A binder for this site on a VOC domain-containing protein has to suit a mixed surface, where nonpolar side chains on strands and helices lie among loops bearing arginine, histidine and other polar groups. Covering a nonpolar patch can pay well, but covering a charge without giving it a partner carries a cost.

Target sequence: MLLDHVAIATPDLDQGAAPYVALGLRPEGPDEDVGTQGVRVRAFVVGDTLIELLMPTRPDSPIAGFLEKKGPGLHHTAYRVEHLDAEIERLRGEGARFLSETPGPGRAGTRVVFLHPKWGQGTLIELVEHPTGHPAGDHGAHGQDSTAQNGAAR

Starting minibinder, 86 residues: GEAERIFNKFANIVEDQVPQLQQQLSEFYGKNPGNKEKVISIIERLIERVKGIDPAVEFKLRALLELAEDAESPEEFKDQLSFMYF

Modelled complex:
């Protein structure tokens, strides 16, 4: 199991990115709009992990709601698993609570599930399975309006 | 009533409408805590319409249903909706 990405909510991509730029990180590519979620994303690669900054682009974005209620900060963490269905079954046996036990489509052909925030002790936890033969650390190989987070279709 | 109007507005829901649905359900529940079962019913009916047709929307609606069923108040529901980015 590897840390795949960390998503951070920010009201402004430049302000939210400033600490990471100061750490010496650089954006992976140009900012991307995820119209289905009303967000703009700036991503930084740290080893095999992606740090994704999420800025709302319209008032009904879930990220706008997060910022209003909780302020800027960590939104969720995502963990890369080799066999998602096996992990779901194992975690079910440990009493884990899922938002949906049936995997949904994620970014770049991934399959994803989310654990209930109450089970995650106030944090949204994502499990993500990459397609067979997909290299670790591939972060948006398509060029379309990529979701910043797995769970939005492009 | 309002519940049927919300259902009719989203009867042909596509993915980019899911955030608007979330907001309208939160407002509807917030008006009266007794609306919880109507909120659940709206989501269940929408799932039946997209089931087997739009996997991305179905996934999001099933997550939304779980949050609605779990919430013990309109305030809790609104708080949990902040996690519905996926």
């Amino acid at each position: 199991m590897l840390l795949d990405h960390v998503a951070i909510a920010t009201p402004d991509l430049d302000q939210g990115a400033a600490p990471y730029v100061a750490l010496g990180l650089r954006p992976e590519g140009p900012d991307e709009d995820v119209g289905t979620q009303g967000v703009r994303v700036r991503a930084f690669v740290v080893g095999d992990t992606l740090i994704e900054l999420l800025m709302p682009t319209r008032p009904d974005s879930p990220i706008a709601g997060f910022l209003e209620k909780k302020g800027p900060g960590l939104h969720h963490t995502a963990y890369r698993v080799e066999h998602l269905d096996a992990e779901i079954e194992r975690l079910r046996g440990e009493g884990a609570r899922f938002l949906s036990e049936t995997p949904g489509p994620g970014r770049a052909g991934t399959r994803v599930v989310f654990l209930h925030p109450k089970w995650g002790q106030g944090t949204l936890i994502e499990l993500v399975e990459h397609p067979t033969g997909h290299p670790a650390g591939d972060h948006g190989a398509h060029g379309q309006d990529s979701t910043a987070q797995n769970g939005a279709a492009r | 009533g309002e519940a049927e109007r919300i259902f009719n507005k989203f009867a042909n829901i596509v993915e980019d409408q899911v955030p608007q649905l979330q907001q309208q359900l939160s407002e509807f529940y917030g008006k009266n805590p007794g609306n919880k079962e109507k909120v659940i019913s709206i989501i269940e009916r929408l799932i039946e319409r997209v089931k087997g047709i739009d996997p991305a929307v179905e996934f999001k609606l099933r997550a939304l249903l779980e949050l609605a069923e779990d919430a013990e108040s309109p305030e809790e529901f609104k708080d949990q909706l902040s996690f519905m980015y996926f």

Every structure and outcome here comes from computation, with no affinities measured. Mutations are always in the binder, and each design is compared with the reference, the best design so far.

## Design 1

Does Q20A strengthen, weaken or preserve predicted binding? It preserves it, by this estimate. Binder Q20, in helix 2, only grazes target D60, and alanine does the same, so the amide seems to contribute little. A new contact between binder K78 and target K69 brings no clear benefit. The starting design remains the reference.

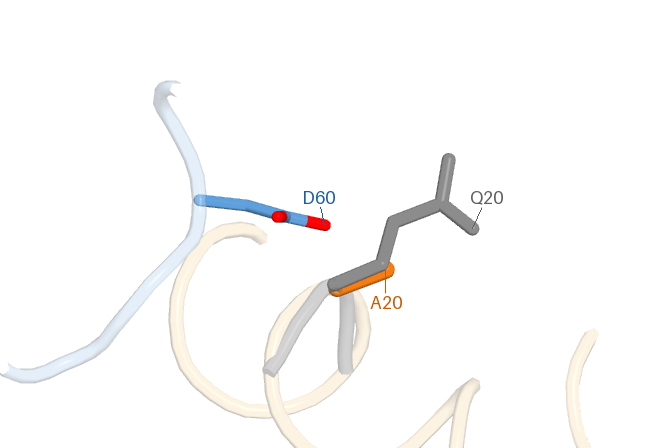
Q20A beside target D60, with the old side chain in gray, the new one in orange and the target's residues in blue. Here and below, any dashes link polar atoms that lie close in one sampled model; only those that persist from model to model count as bonds in the text.

## Design 2

How do D16E, F59I and L67A affect the modelled bound state? It is strongly destabilised, and no reliable pose emerges. In the reference, binder D16 lies against target T36 and makes a backbone hydrogen bond with target R58. On helix 4, binder F59 covers target S100, P103, G104, V112 and F114, while binder L67 meets target L99 and H116. Shrinking both hydrophobic side chains plausibly hollows out the interface, though no single mutation can be blamed.

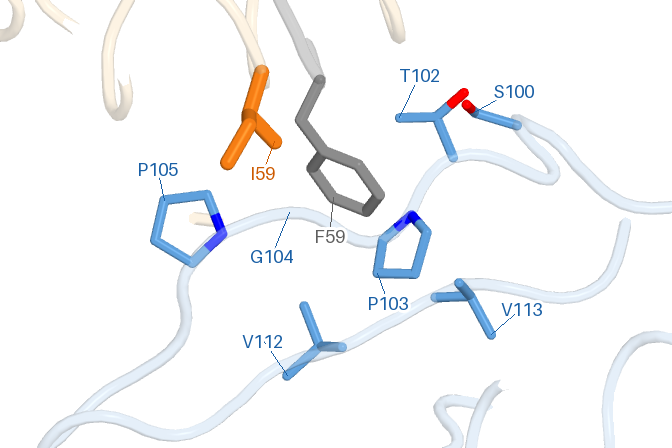
F59I with target S100, P103, G104, V112 and their neighbours.

## Design 3

What is the predicted binding outcome of A56M, D70Y and M84Y? A large reduction. Binder M56 makes fuller contact with target P105 than alanine does, and position 84 stays marginal. Binder D70 forms salt bridges with target R97 and K118 and a hydrogen bond with target H116; tyrosine merely rests against them. Binder F86 also leaves target L99 and L124, gaining a backbone hydrogen bond with target Q37. The lost charge pairing is a likely, but not isolated, cause.

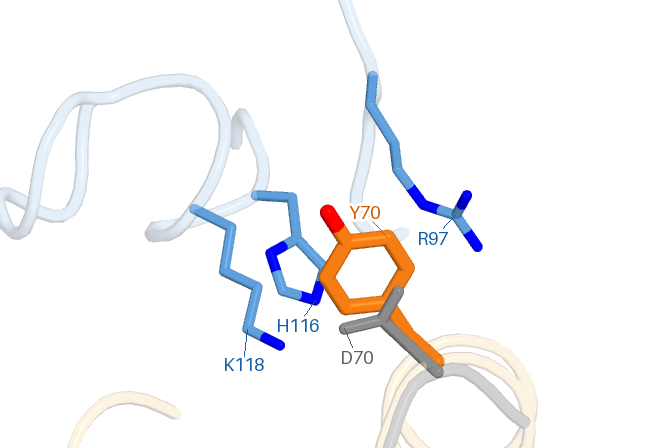
D70Y with target R97, H116 and K118.

## Design 4

Is the A63W, Y85F, F86Q variant expected to bind more tightly than the reference? No; predicted binding is far weaker, with no dependable pose. Binder A63 only brushes target L99, but tryptophan may be too bulky there. In the binder's tail, Y85 nestles against target Q37, V39, L54 and I63, and F86 against target L99, F114 and L124. Removing the tyrosine hydroxyl or putting a polar glutamine on this greasy surface could also contribute.

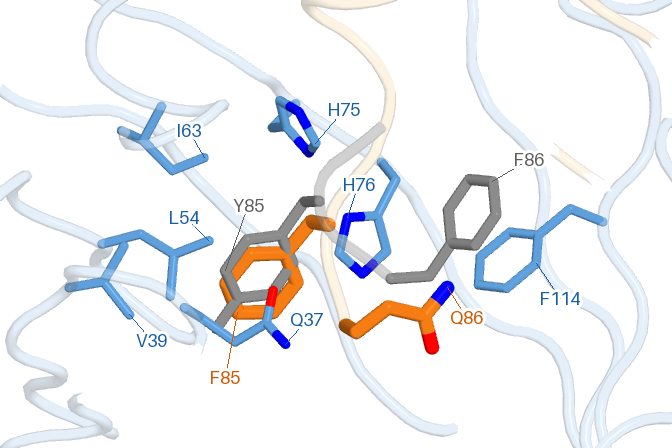
Y85F and F86Q with target Q37, V39, L54, I63 and F114.

## Design 5

By the best estimate, do E76K, S82R and F86L strengthen, weaken or preserve binding? They weaken it greatly, leaving the pose uncertain. E76K replaces an acid paired with target K118 by a like charge. S82R puts a long cation where serine fits against target F66 and makes a backbone hydrogen bond with target H75. F86L trims the ring that reaches target L99, F114 and L124. Repulsion and crowding are plausible, but this design cannot separate the effects.

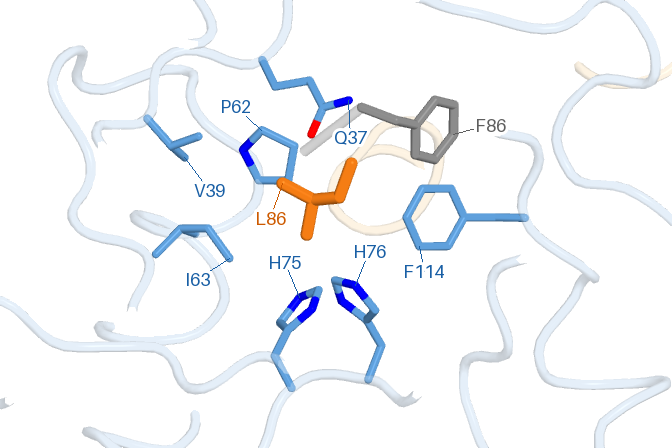
F86L with target Q37, V39, H75, H76 and F114.

## Design 6

What does F86L alone do to the modelled bound state? It stabilises it. Leucine keeps the contact with target F114 while giving up target L99 and L124, so the contacts do not explain the gain. Design 5's failure now points toward E76K, S82R or the combination. F86L is carried forward in the new reference.

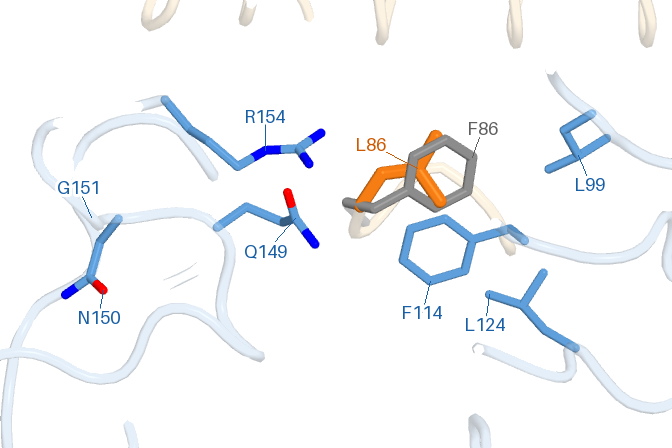
F86L with target L99, F114 and L124.

## Design 7

What outcome is predicted for P55A? No meaningful shift. Proline and alanine at this helix 4 position both skim target P105, suggesting that neither the ring nor its backbone rigidity matters much here. The reference keeps proline.

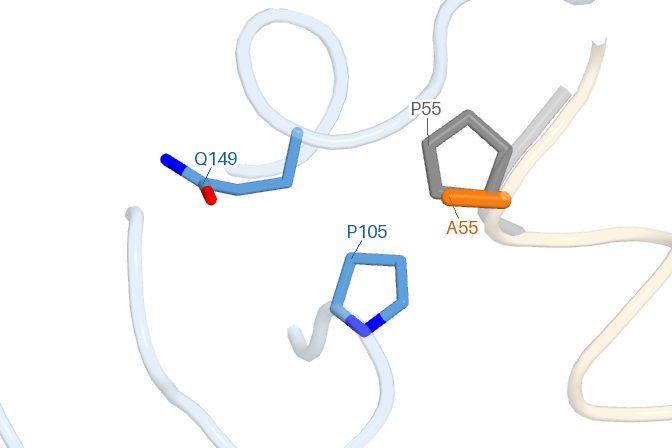
P55A with target P105 and Q149.

## Design 8

With L86 in place, is the Q20A variant expected to bind more tightly than the reference? No, predicted binding is essentially unchanged. As in design 1, either side chain hardly reaches target D60. The mutation is not adopted here.

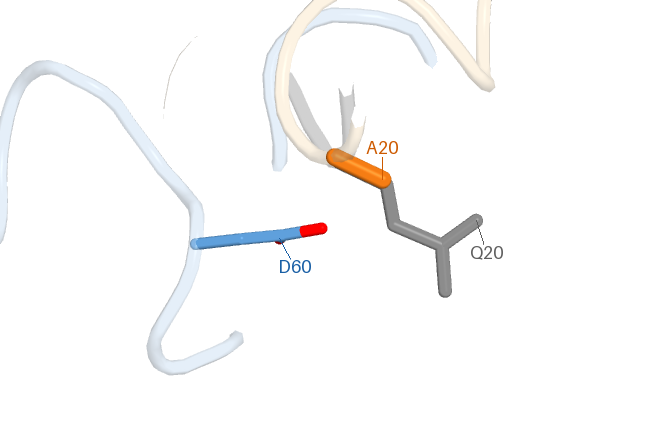
Q20A with target D60.

## Design 9

Would D70Y alone strengthen, weaken or preserve binding? It weakens it, by this estimate. Tyrosine still lies against target R97, H116 and K118, but the salt bridges and hydrogen bond disappear. This basic patch apparently needs a negative charge more than extra surface. The loss is milder than in design 3, whose other mutations or different background may add to the damage.

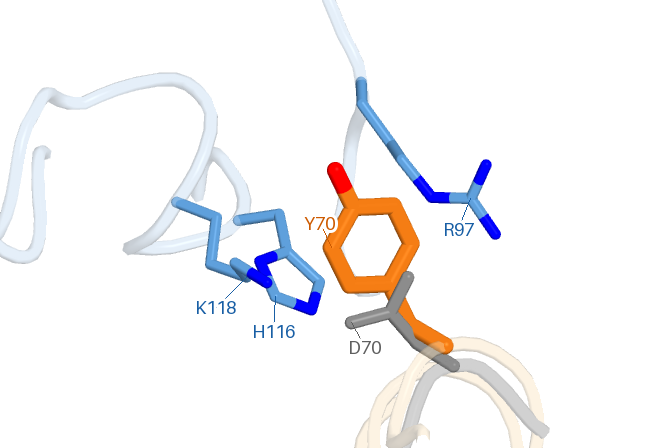
D70Y with target R97, H116 and K118.

## Design 10

How does Q80Y affect the computed bound state? It is stabilised. Binder Q80, on helix 5, scarcely meets target H116 and K118. Tyrosine settles against target H116 and P117 and hydrogen-bonds to target K118. Binder D70 loses some packing with that lysine but keeps its salt bridge. Unlike D70Y, this mutation adds a ring without sacrificing an acid, which probably explains the difference. Q80Y joins the reference.

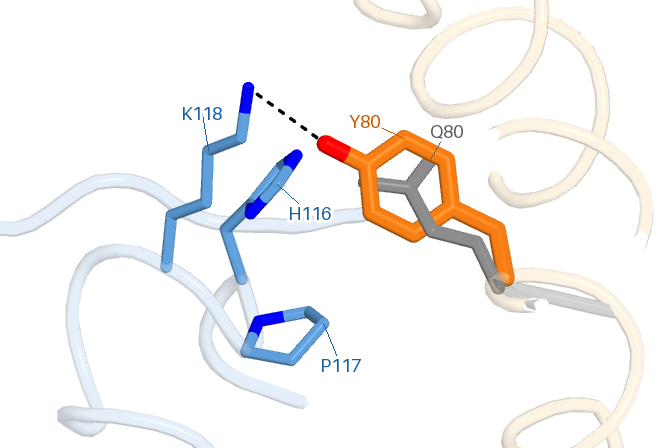
Q80Y with target H116, P117 and K118.

## Design 11

What is the predicted outcome of D16S, Q20A and R62I? An improvement. Binder S16 retains aspartate's contact with target T36, and position 20 stays peripheral. Binder R62 only glances off target L99 and S100, whereas isoleucine sits against target S100. Closer packing or the removal of charges may help. Q20A is neutral in earlier designs, which hints at the other two, but neither is tested alone. All three are carried forward.

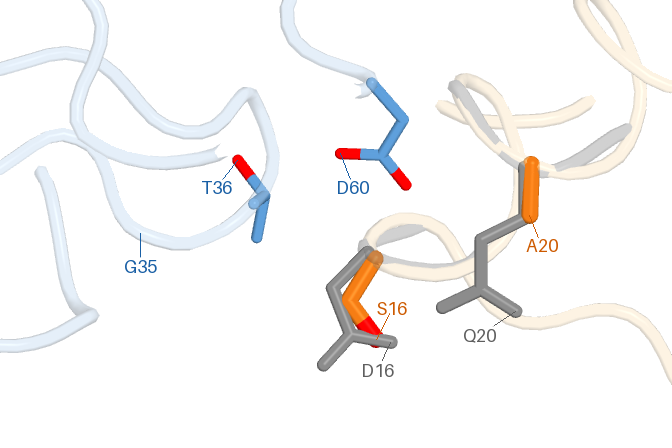
D16S and Q20A with target G35, T36 and D60.

## Design 12

Is the A56V variant predicted to bind more tightly than the reference? No, it is about the same. Valine remains at the margin, grazing target P105, Q149 and N150. Elsewhere, binder E15 gains a hydrogen bond to target T36 and binder L67 reaches target P117, without an evident payoff. Alanine stays.

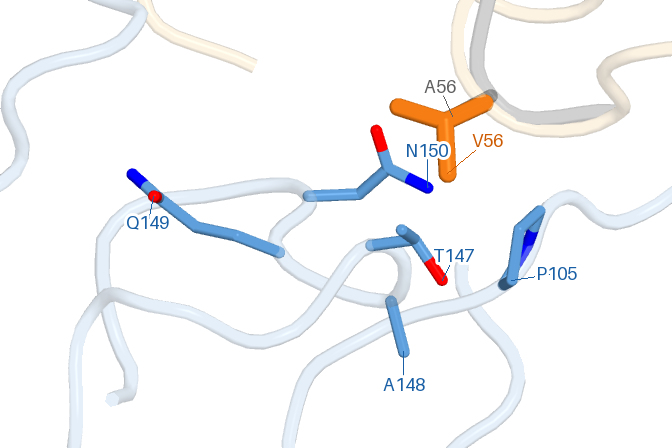
A56V with target P105, Q149 and N150.

## Design 13

Does F59L strengthen, weaken or preserve the estimated binding? It weakens it severely, and the binder can no longer be placed with confidence. In the reference, binder F59 spans target S100, P103, G104, V112, V113 and F114. Leucine is hydrophobic too, but presumably cannot cover this surface as a broad, flat ring does. That also makes F59I a stronger suspect in design 2.

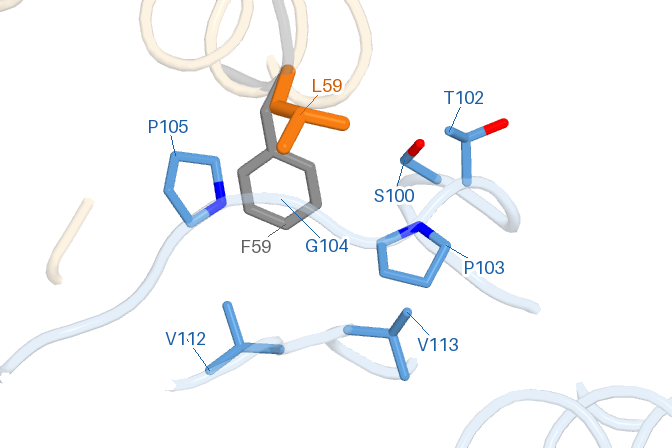
F59L laid onto the earlier design's pose, with target S100, P103, G104, V112 and V113.

## Design 14

What is the impact of A20W, L67G and D70A on the modelled bound state? It is greatly destabilised, with no trustworthy pose. L67G removes the side chain covering target L99 and H116 and may loosen helix 4. D70A removes the carboxylate serving target R97, H116 and K118, a loss that design 9 suggests is costly. A20W adds bulk near target D60. Their separate shares are unknown.

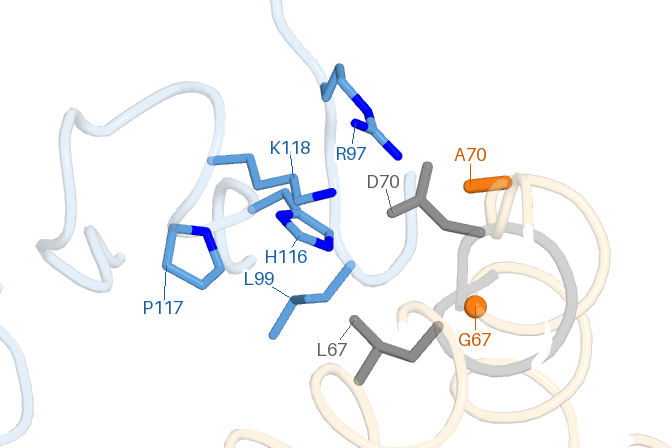
D70A and L67G with target R97, L99, H116, P117 and K118.

## Design 15

What binding outcome is expected from Y85D? A steep reduction. Binder Y85 lies against target Q37, V39, L54, I63 and H76, whereas aspartate contacts only target H75 and H76. A short, charged side chain probably leaves the hydrophobic pocket unfilled, and the histidines do not appear to compensate.

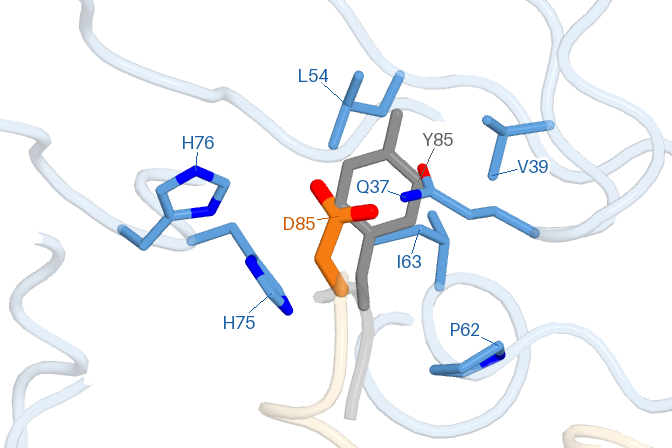
Y85D with target Q37, V39, L54, I63, H75 and H76.

## Design 16

Is the Y80N, F83Y, Y85D variant predicted to bind more tightly than the reference? No; it is modelled as far weaker, without a convincing pose. Y80N removes the ring beside target H116 and P117, and F83Y adds a hydroxyl where phenylalanine meets target P117 and L124. Y85D is already very damaging alone, so little can be inferred about the other two.

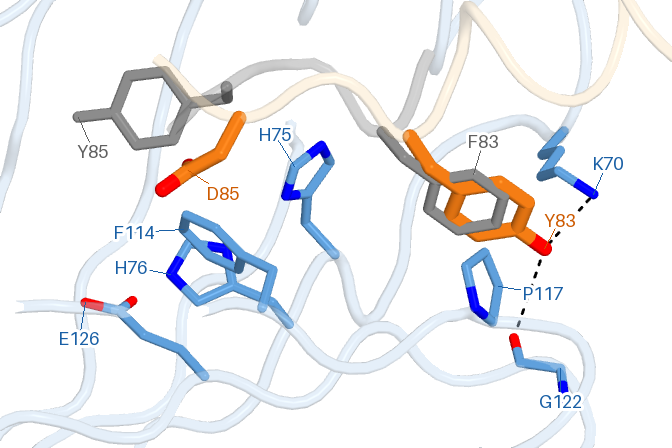
Y85D and F83Y with target H75, H76, F114 and P117.

## What the target wants

The best design is design 11, which carries D16S, Q20A, R62I, Q80Y and F86L. Its modelled interface is confident, and its predicted binding is far better than that of the starting design.

Final sequence: GEAERIFNKFANIVESQVPALQQQLSEFYGKNPGNKEKVISIIERLIERVKGIDPAVEFKLIALLELAEDAESPEEFKDYLSFMYL

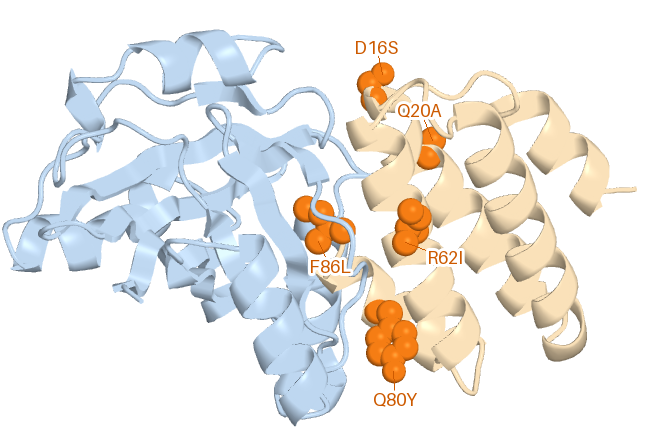
The final complex, with the target in pale blue, the binder in pale orange and side chains that differ from the start as orange spheres.

The predictions favor aromatic anchors at binder positions 59 and 85: phenylalanine over the target's G104 and V112 region, and tyrosine against target V39, L54 and I63. At the target's R97, H116 and K118 patch, they favor aspartate at binder position 70 with tyrosine nearby at 80. Leucine is preferred to phenylalanine at binder position 86, by target F114.

Less directly supported are the binder's acidic E66 and E76, hydrophobic L67 and F83, and small S82, none of which is mutated alone; S16 and I62 are favored only as part of a group. Binder positions 20, 55 and 56 tolerate small substitutions without predicted gain. Above all, the predictions argue against shrinking the ring at binder position 59, putting an acid at 85, or trading the charge at 70 for bulk.